# Mutating a minibinder against a 6-phosphogluconate dehydrogenase NADP-binding domain

The surface covered by the binder consisted of an exposed strand edge and a neighboring hydrophobic patch rich in methionine, leucine and isoleucine. It belonged to a 6-phosphogluconate dehydrogenase NADP-binding domain-containing protein from a Pelagibacteraceae bacterium. All structures and binding outcomes here were computed, and none was measured.

Target sequence: MVNFDEGLIMRIGFIGLGNVGGKLASNLFNNNFDLTVFDKDNEVLNQFKNKGTKVASSIEQLVSNNDILITCLPSPEACNEVIESSKGIAAYIKENQIWMEMSTTDEDQLKNMLYL

Starting binder, 71 residues: MIRIEVAEKDDFVIFRVYRDGEDEPIASIRLRTKKGTNVEEVEILLRAILNLDDEDAEEIVEKVLRLLRRR

Predicted complex (target, then binder):
Amino acid sequence: MVNFDEGLIMRIGFIGLGNVGGKLASNLFNNNFDLTVFDKDNEVLNQFKNKGTKVASSIEQLVSNNDILITCLPSPEACNEVIESSKGIAAYIKENQIWMEMSTTDEDQLKNMLYL
Amino acid sequence: MIRIEVAEKDDFVIFRVYRDGEDEPIASIRLRTKKGTNVEEVEILLRAILNLDDEDAEEIVEKVLRLLRRR
């Protein structure tokens, strides 16, 4: 028997640690979600690692180790690289995983709607 | 002013946020799920991510969860 309140396992993989995504990821971590993050920019990734947030070494690792994937990417080009490339999410994602893909053209307006 | 549209396509529930009167969304969120997806997990995720005022949050969450529960 699974207790939904106590048995909910929400391992969250978050890709895209820019202005909006970074704030969202920080809020998730600070609210004690089981969070692993990834970004191609090693500087921002190390900032999260230094705060104690789990980091992934690759998109494959992030997808393979998590139940829920969140992407928050700043452009169609970034989305294509992260999602459709040969080492992107589409190559590794499985049917039992939940994926929330977020895009924005107006970060200021979205900040009122996102957990920021 | 914000207008919110929610739709379903293939394995995705899609919601788009618009400025009133505009045809291009200011945000597009695509949520990929599967049949039998745990709706409670999705609800927890959406509320944690979407720091919405009460009216907008209720509208988005209700519409998305309604679609997921039908699957």
């Amino acid at each position: 028997m699974v207790n939904f309140d106590e048995g909910l396992i929400m391992r969250i993989g978050f890709i895209g640690l820019g202005n909006v995504g970074g704030k969202l990821a920080s809020n998730l971590f600070n609210n004690n979600f089981d969070l692993t993050v990834f970004d191609k920019d090693n500087e921002v990734l190390n900032q999260f690692k230094n705060k104690g947030t789990k980091v992934a070494s690759s998109i494959e690792q992030l997808v393979s180790n998590n139940d829920i994937l969140i992407t928050c990417l700043p452009s169609p080009e970034a989305c294509n690289e992260v999602i459709e490339s040969s080492k992107g999410i589409a190559a590794y994602i499985k049917e039992n995983q939940i994926w929330m893909e977020m895009s924005t053209t107006d970060e200021d307006q979205l900040k009122n709607m996102l957990y920021l | 002013m914000i207008r919110i549209e929610v739709a379903e396509k293939d394995d995705f529930v899609i919601f788009r946020v618009y400025r009133d009167g505009e045809d291009e969304p200011i945000a597009s969120i695509r949520l990929r799920t599967k049949k039998g997806t745990n709706v409670e997990e999705v609800e927890i995720l959406l509320r944690a991510i979407l720091n919405l005022d009460d009216e907008d949050a209720e509208e988005i969450v209700e519409k998305v969860l309604r679609l997921l529960r039908r699957r």

The binder's third strand paired with the target's backbone at Trp99, Glu101 and Ser103, while its first helix covered target Met10, Phe33, Ile70 and Met100. Each candidate was made from the template, meaning the best design so far.

1. Asn38Val with Leu50Ile left predicted binding about the same. Both loop positions were peripheral: residue 38 grazed target Leu8 before and after, and residue 50 added a light touch on target Tyr115 to those on Met113 and Leu114. The starting design remained the template.

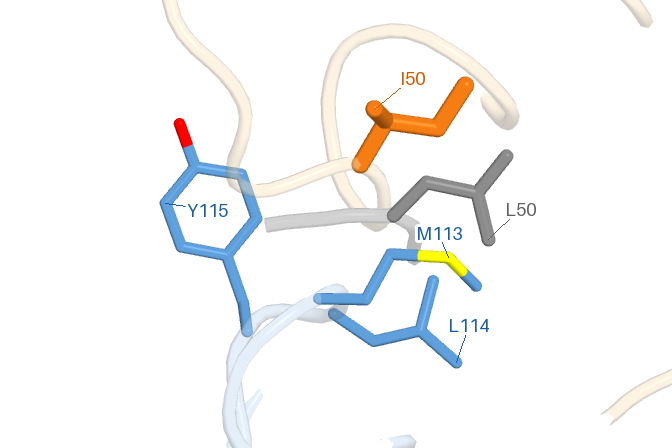
Leu50Ile is shown with the old side chain in gray, the new one in orange, and target Met113, Leu114 and Tyr115 in blue. In every panel, a dashed line is a polar contact in that particular model; the text counts only contacts that most of the models share.

2. When the binder took on Arg32Glu and Ala48Ile, its modelled engagement was greatly impaired. Arg32 had rested against target Ile93 and Trp99 and hydrogen-bonded to the backbone of Lys94 and Gln97, while Ala48 had faced target Phe33. No reliable pose emerged. Glutamate cannot donate hydrogen bonds as arginine does, and isoleucine may have crowded the phenylalanine.

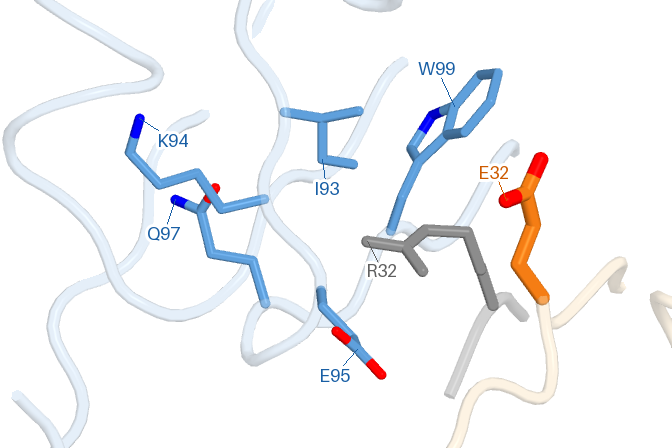
Arg32Glu is shown beside target Ile93, Lys94, Gln97 and Trp99.

3. Following Phe12Ser and Ile29Arg, the complex was predicted to be far less stable, and its geometry was uncertain. Phe12 had lain against target Trp99, and Ile29 against target Met100 and Met102. Losing an aromatic ring or placing a charge among methionines could each have been responsible.

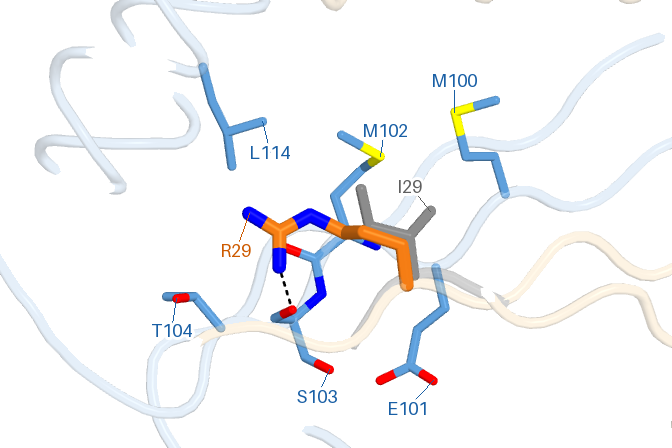
Ile29Arg appears with target Met100, Glu101, Met102 and Leu114.

4. Predicted affinity for Lys34Arg with Asn51Asp was compromised. In the binder's loops, Lys34 had lain along target Glu95 and Asn96, whereas arginine only brushed Glu95. Asp51 lost the asparagine's backbone hydrogen bond to target Met113 and its contact with Tyr115, and the binder shifted. Both loops appeared to have loosened their hold.

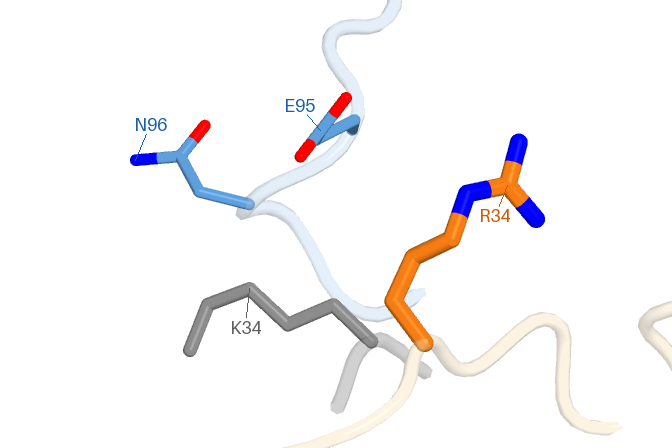
Lys34Arg is drawn near target Glu95 and Asn96.

5. With Ile2Leu and Asn51Glu, computed binding deteriorated relative to the template. Residue 2 lost a faint contact with target Met113. Glu51 hydrogen-bonded to target Asn27 instead of holding Met113 and Tyr115, and binder Arg32 lost its contacts with target Ile93 and Gln97. The new bond apparently did not repay these losses.

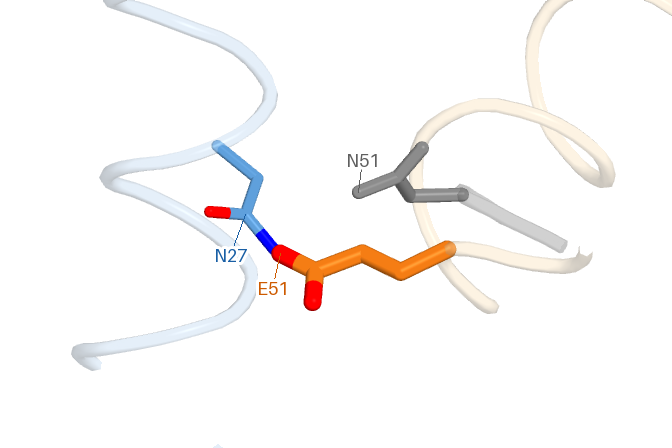
Asn51Glu is shown by target Asn27, with the old binder laid onto the new pose.

6. Versus the template, the variant with Ile29Lys and Ala48Glu was predicted to be much the weaker binder. It could not be placed with confidence. Ile29 had met target Met100 and Met102, and Ala48 had met target Phe33, so both mutations put charges at nonpolar sites, where shedding their water would probably be costly.

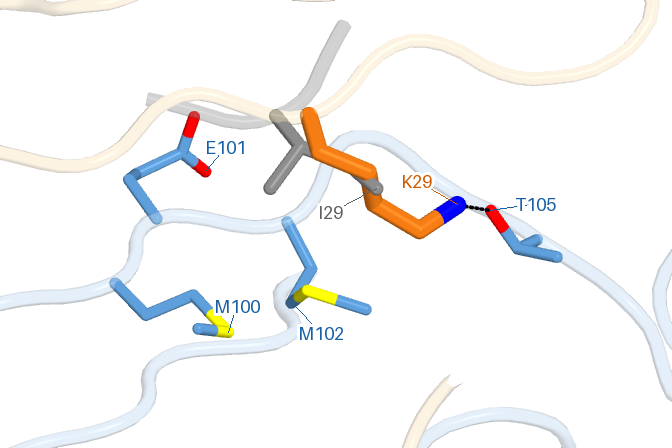
Ile29Lys appears beside target Met100, Glu101, Met102 and Thr105.

7. Arg30His with Leu31Thr greatly weakened predicted binding. Arg30 had held target Glu101 through both a salt bridge and a backbone hydrogen bond, and Leu31 had pressed against target Met100. The model gave no dependable pose, but a short, mostly neutral histidine would probably forfeit the salt bridge, and threonine offers less hydrophobic surface than leucine.

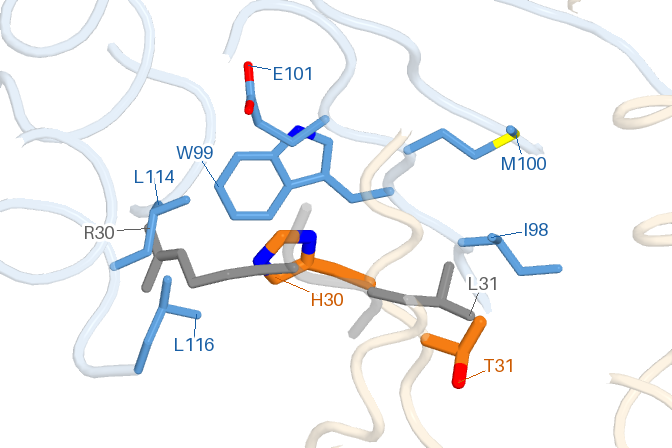
Arg30His and Leu31Thr are shown along target Ile98, Trp99, Met100 and Glu101.

8. Once the binder carried Arg32Ser and Leu46Phe, its expected engagement was severely impaired, with no clear docking arrangement. Serine was presumably too short to reproduce the arginine's reach across target Ile93 and Trp99. Leu46 had touched target Met100 from the first helix, where a rigid ring may not have fitted.

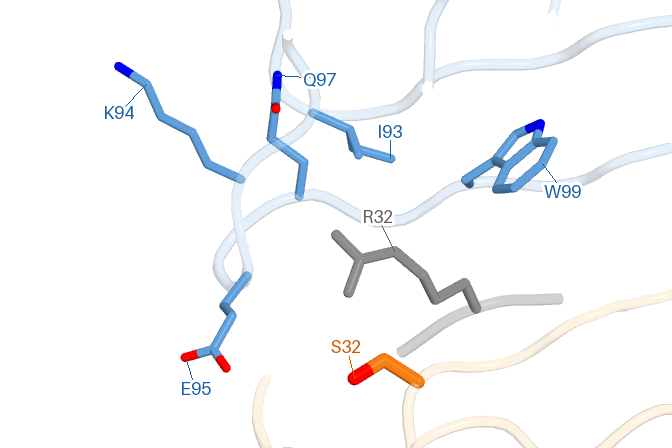
Arg32Ser is drawn with target Ile93, Lys94, Gln97 and Trp99, with the variant laid onto the earlier pose.

9. Following Ala27Arg and Arg32Leu, the modelled complex was less stable. Ala27 had lightly touched target Ser103, Thr104 and Leu110, possibly leaving little room for arginine. Leucine could offer nonpolar surface to target Trp99, but no side-chain hydrogen bonds to Lys94 or Gln97. The pose was too uncertain to confirm either explanation.

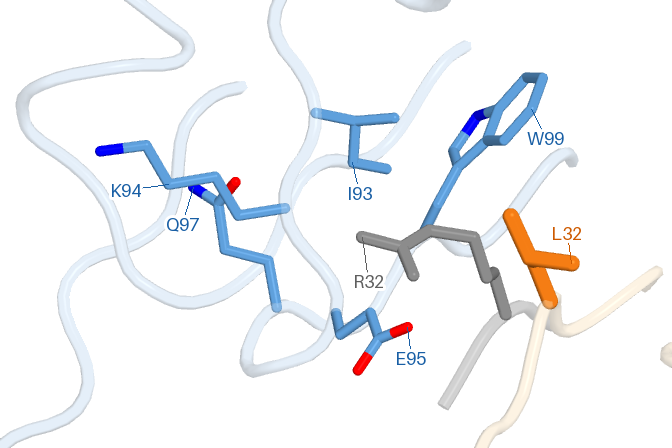
Arg32Leu appears among target Ile93, Lys94, Gln97 and Trp99.

10. Computed affinity for Leu50Ala with Ile60His was badly compromised, and no trustworthy pose was found. Leu50 had only skimmed target Met113 and Leu114, and Ile60, in the second helix, had made no lasting target contact. The contacts did not explain so large a loss; the binder's own core may have been disturbed.

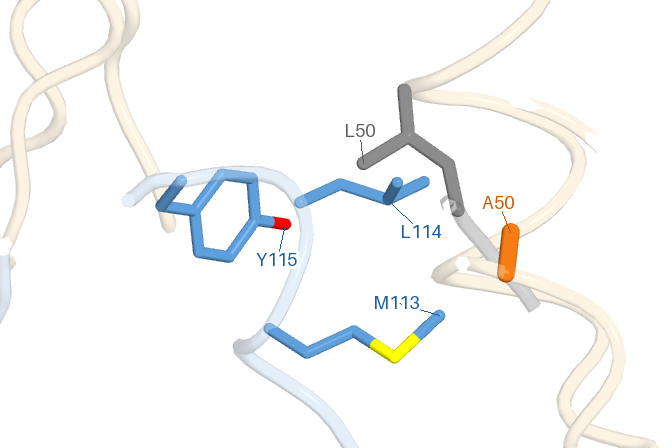
Leu50Ala is shown near target Met113, Leu114 and Tyr115.

11. With Leu46Gln and Leu50Ile, predicted binding deteriorated sharply, leaving the binder's placement unresolved. The peripheral Leu50Ile had been tolerated in candidate 1, so suspicion fell on Leu46Gln, which put a polar amide where leucine had met target Met100. The template was still the starting design.

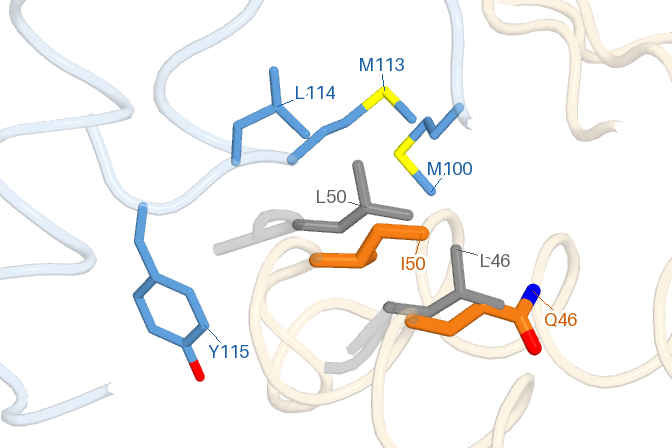
Leu50Ile and Leu46Gln appear with target Met100, Met113, Leu114 and Tyr115.

12. Versus the template, the variant with Phe12Trp and Ala57Leu was predicted to be the stronger binder. The larger ring kept the contact with target Trp99 and extended to Glu101, while residue 57 had no stable target contact in either form. Binder Ala27, Val42 and Ile49 gained contacts with target Met113, Ile98 and Leu24, respectively, although some others lapsed. Broader aromatic coverage was a plausible cause, but Leu57 might have helped within the fold. This candidate became the template.

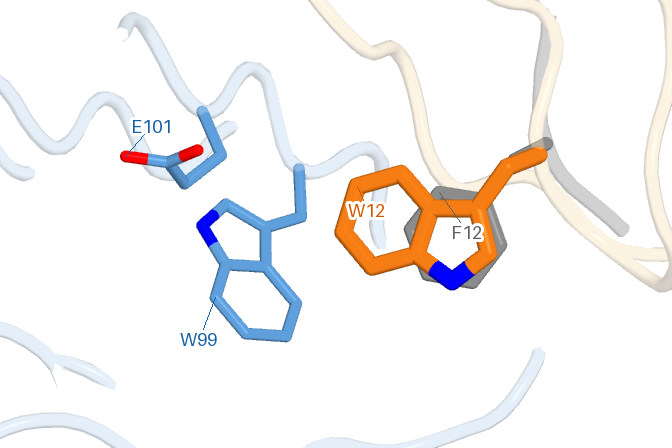
Phe12Trp is drawn against target Trp99 and Glu101.

13. Arg32Tyr with Glu41Arg left computed binding essentially unchanged. Tyrosine preserved the packing against target Ile93 and Trp99 and the backbone bond to Trp99, suggesting that a large ring could stand in for arginine. Arg41 retained contact with target Leu8 and Met10, reached Asp67 and Ile98, and hydrogen-bonded to the backbone of Ile9. Losses elsewhere, including binder Trp12's contact with target Glu101, may have offset these gains. Neither mutation was kept.

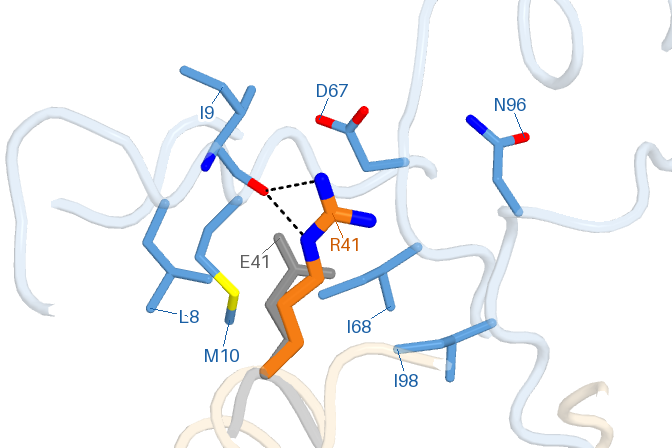
Glu41Arg is shown with target Leu8, Ile9, Met10, Asp67 and Ile98.

14. When the binder took on Ile44Gly and Asn51Gly, its predicted engagement was greatly impaired. Ile44 had covered target Phe4 and Met10, whereas glycine scarcely reached Phe33. Gly51 gave up the backbone bond to target Met113 and the contacts with Leu114 and Tyr115, and the binder moved. Besides removing side chains, the glycines probably made the helix and loop more flexible.

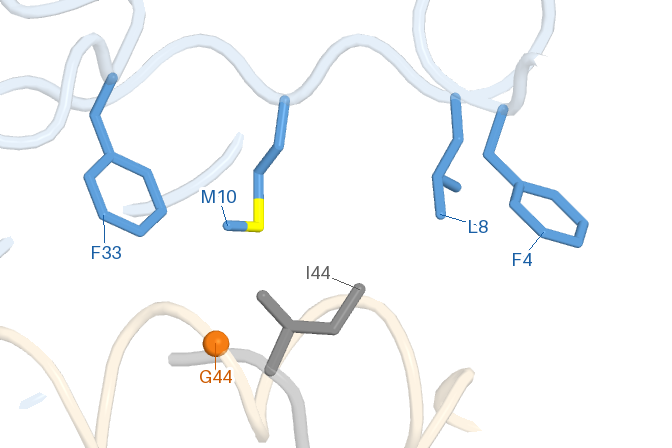
Ile44Gly appears beside target Phe4, Leu8, Met10 and Phe33.

15. Following Trp12Ile and Leu31Glu, the computed complex was far less stable and had no well-defined pose. Isoleucine lacked the broad ring that had spanned target Trp99 and Glu101. Glutamate brought a charge to the position facing target Met100, echoing the polar replacement in candidate 7. Either could have caused the loss.

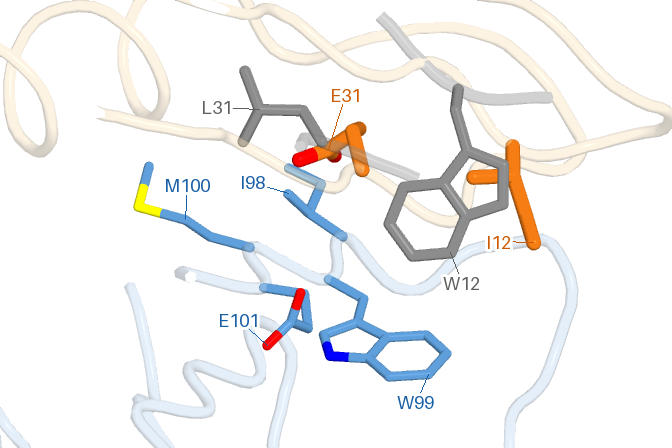
Leu31Glu and Trp12Ile are shown by target Trp99, Met100 and Glu101, with the variant laid onto the earlier pose.

16. Predicted affinity for Ile26Leu with Leu31Ile was improved. Ile31 kept the hydrophobic contact with target Met100, and its β-branched shape suits a strand. Leu26 lost a backbone hydrogen bond to target Thr104 and sat more loosely on Gln109. Binder Ser28 exchanged its backbone pairing with target Ser103 for a bond to Thr105, while binder Ile49 and Leu50 settled against target Leu114 and Met113, respectively. This repacking may have supplied the gain, though neither mutation could be credited alone. Both entered the template.

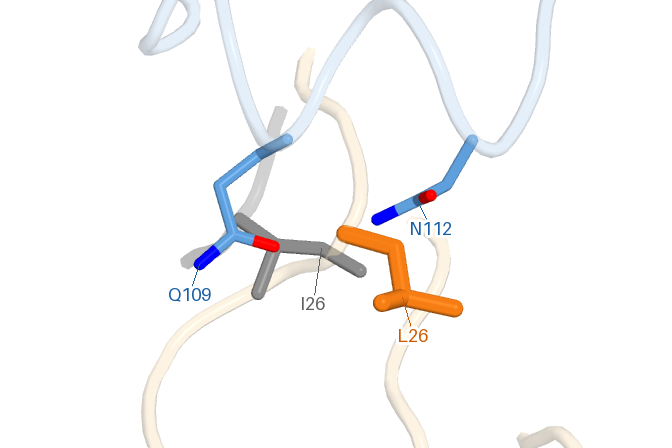
Ile26Leu is drawn near target Gln109 and Asn112.

17. With Ala27Arg and Leu45Ile, modelled binding deteriorated relative to the template. Ala27 had nestled against target Met113, but arginine found no steady partner. Residue 45 stayed on target Met100 while trading Ile70 for Met10, Ile12 and Ile68. The binder shifted, and its Val17 also left target Met113. As in candidate 9, bulk at position 27 was a plausible but unisolated cause. The template was retained.

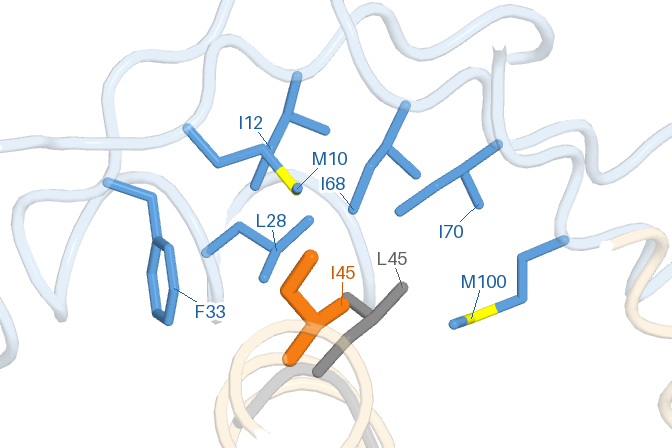
Leu45Ile appears among target Met10, Ile12, Ile68, Ile70 and Met100.

The best design was candidate 16, which carried Phe12Trp, Ile26Leu, Leu31Ile and Ala57Leu. It was predicted to bind far better than the starting design, and its interface was modelled with confidence.

Final sequence: MIRIEVAEKDDWVIFRVYRDGEDEPLASIRIRTKKGTNVEEVEILLRAILNLDDEDLEEIVEKVLRLLRRR

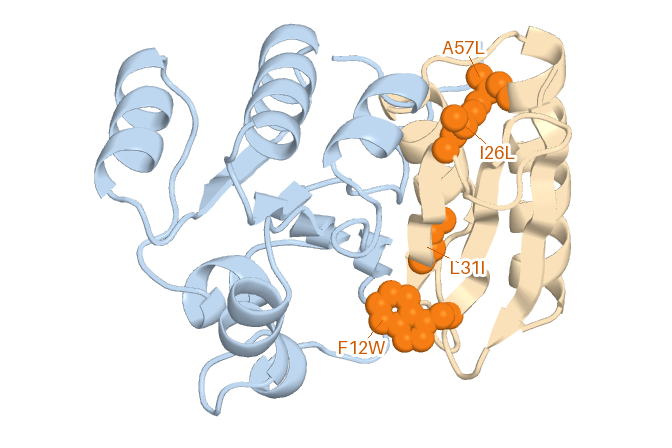
The whole final complex is shown with the target in pale blue, the binder in pale orange, and side chains that differ from the start as orange spheres.

The predictions favored a binder whose third strand paired with target Trp99 and Glu101, with aliphatic residues at binder positions 29 and 31 against target Met100. Binder Arg30 supplied a salt bridge to target Glu101. Position 32 suited a large side chain lying across target Ile93 and Trp99, either arginine or, alongside Glu41Arg, tyrosine. Position 12 suited an aromatic ring, with tryptophan in the best design.

Beside the strand, the predictions favored nonpolar helix residues at binder positions 44, 45, 46 and 49, small alanines at 27 and 48, and Asn51 holding the backbone of target Met113. They disfavored candidates that put charged or polar groups against the hydrophobic patch, added bulk at 27, 46 or 48, shortened residue 32, or replaced Asn51. Because the mutations came in pairs, these preferences at single positions remained inferences.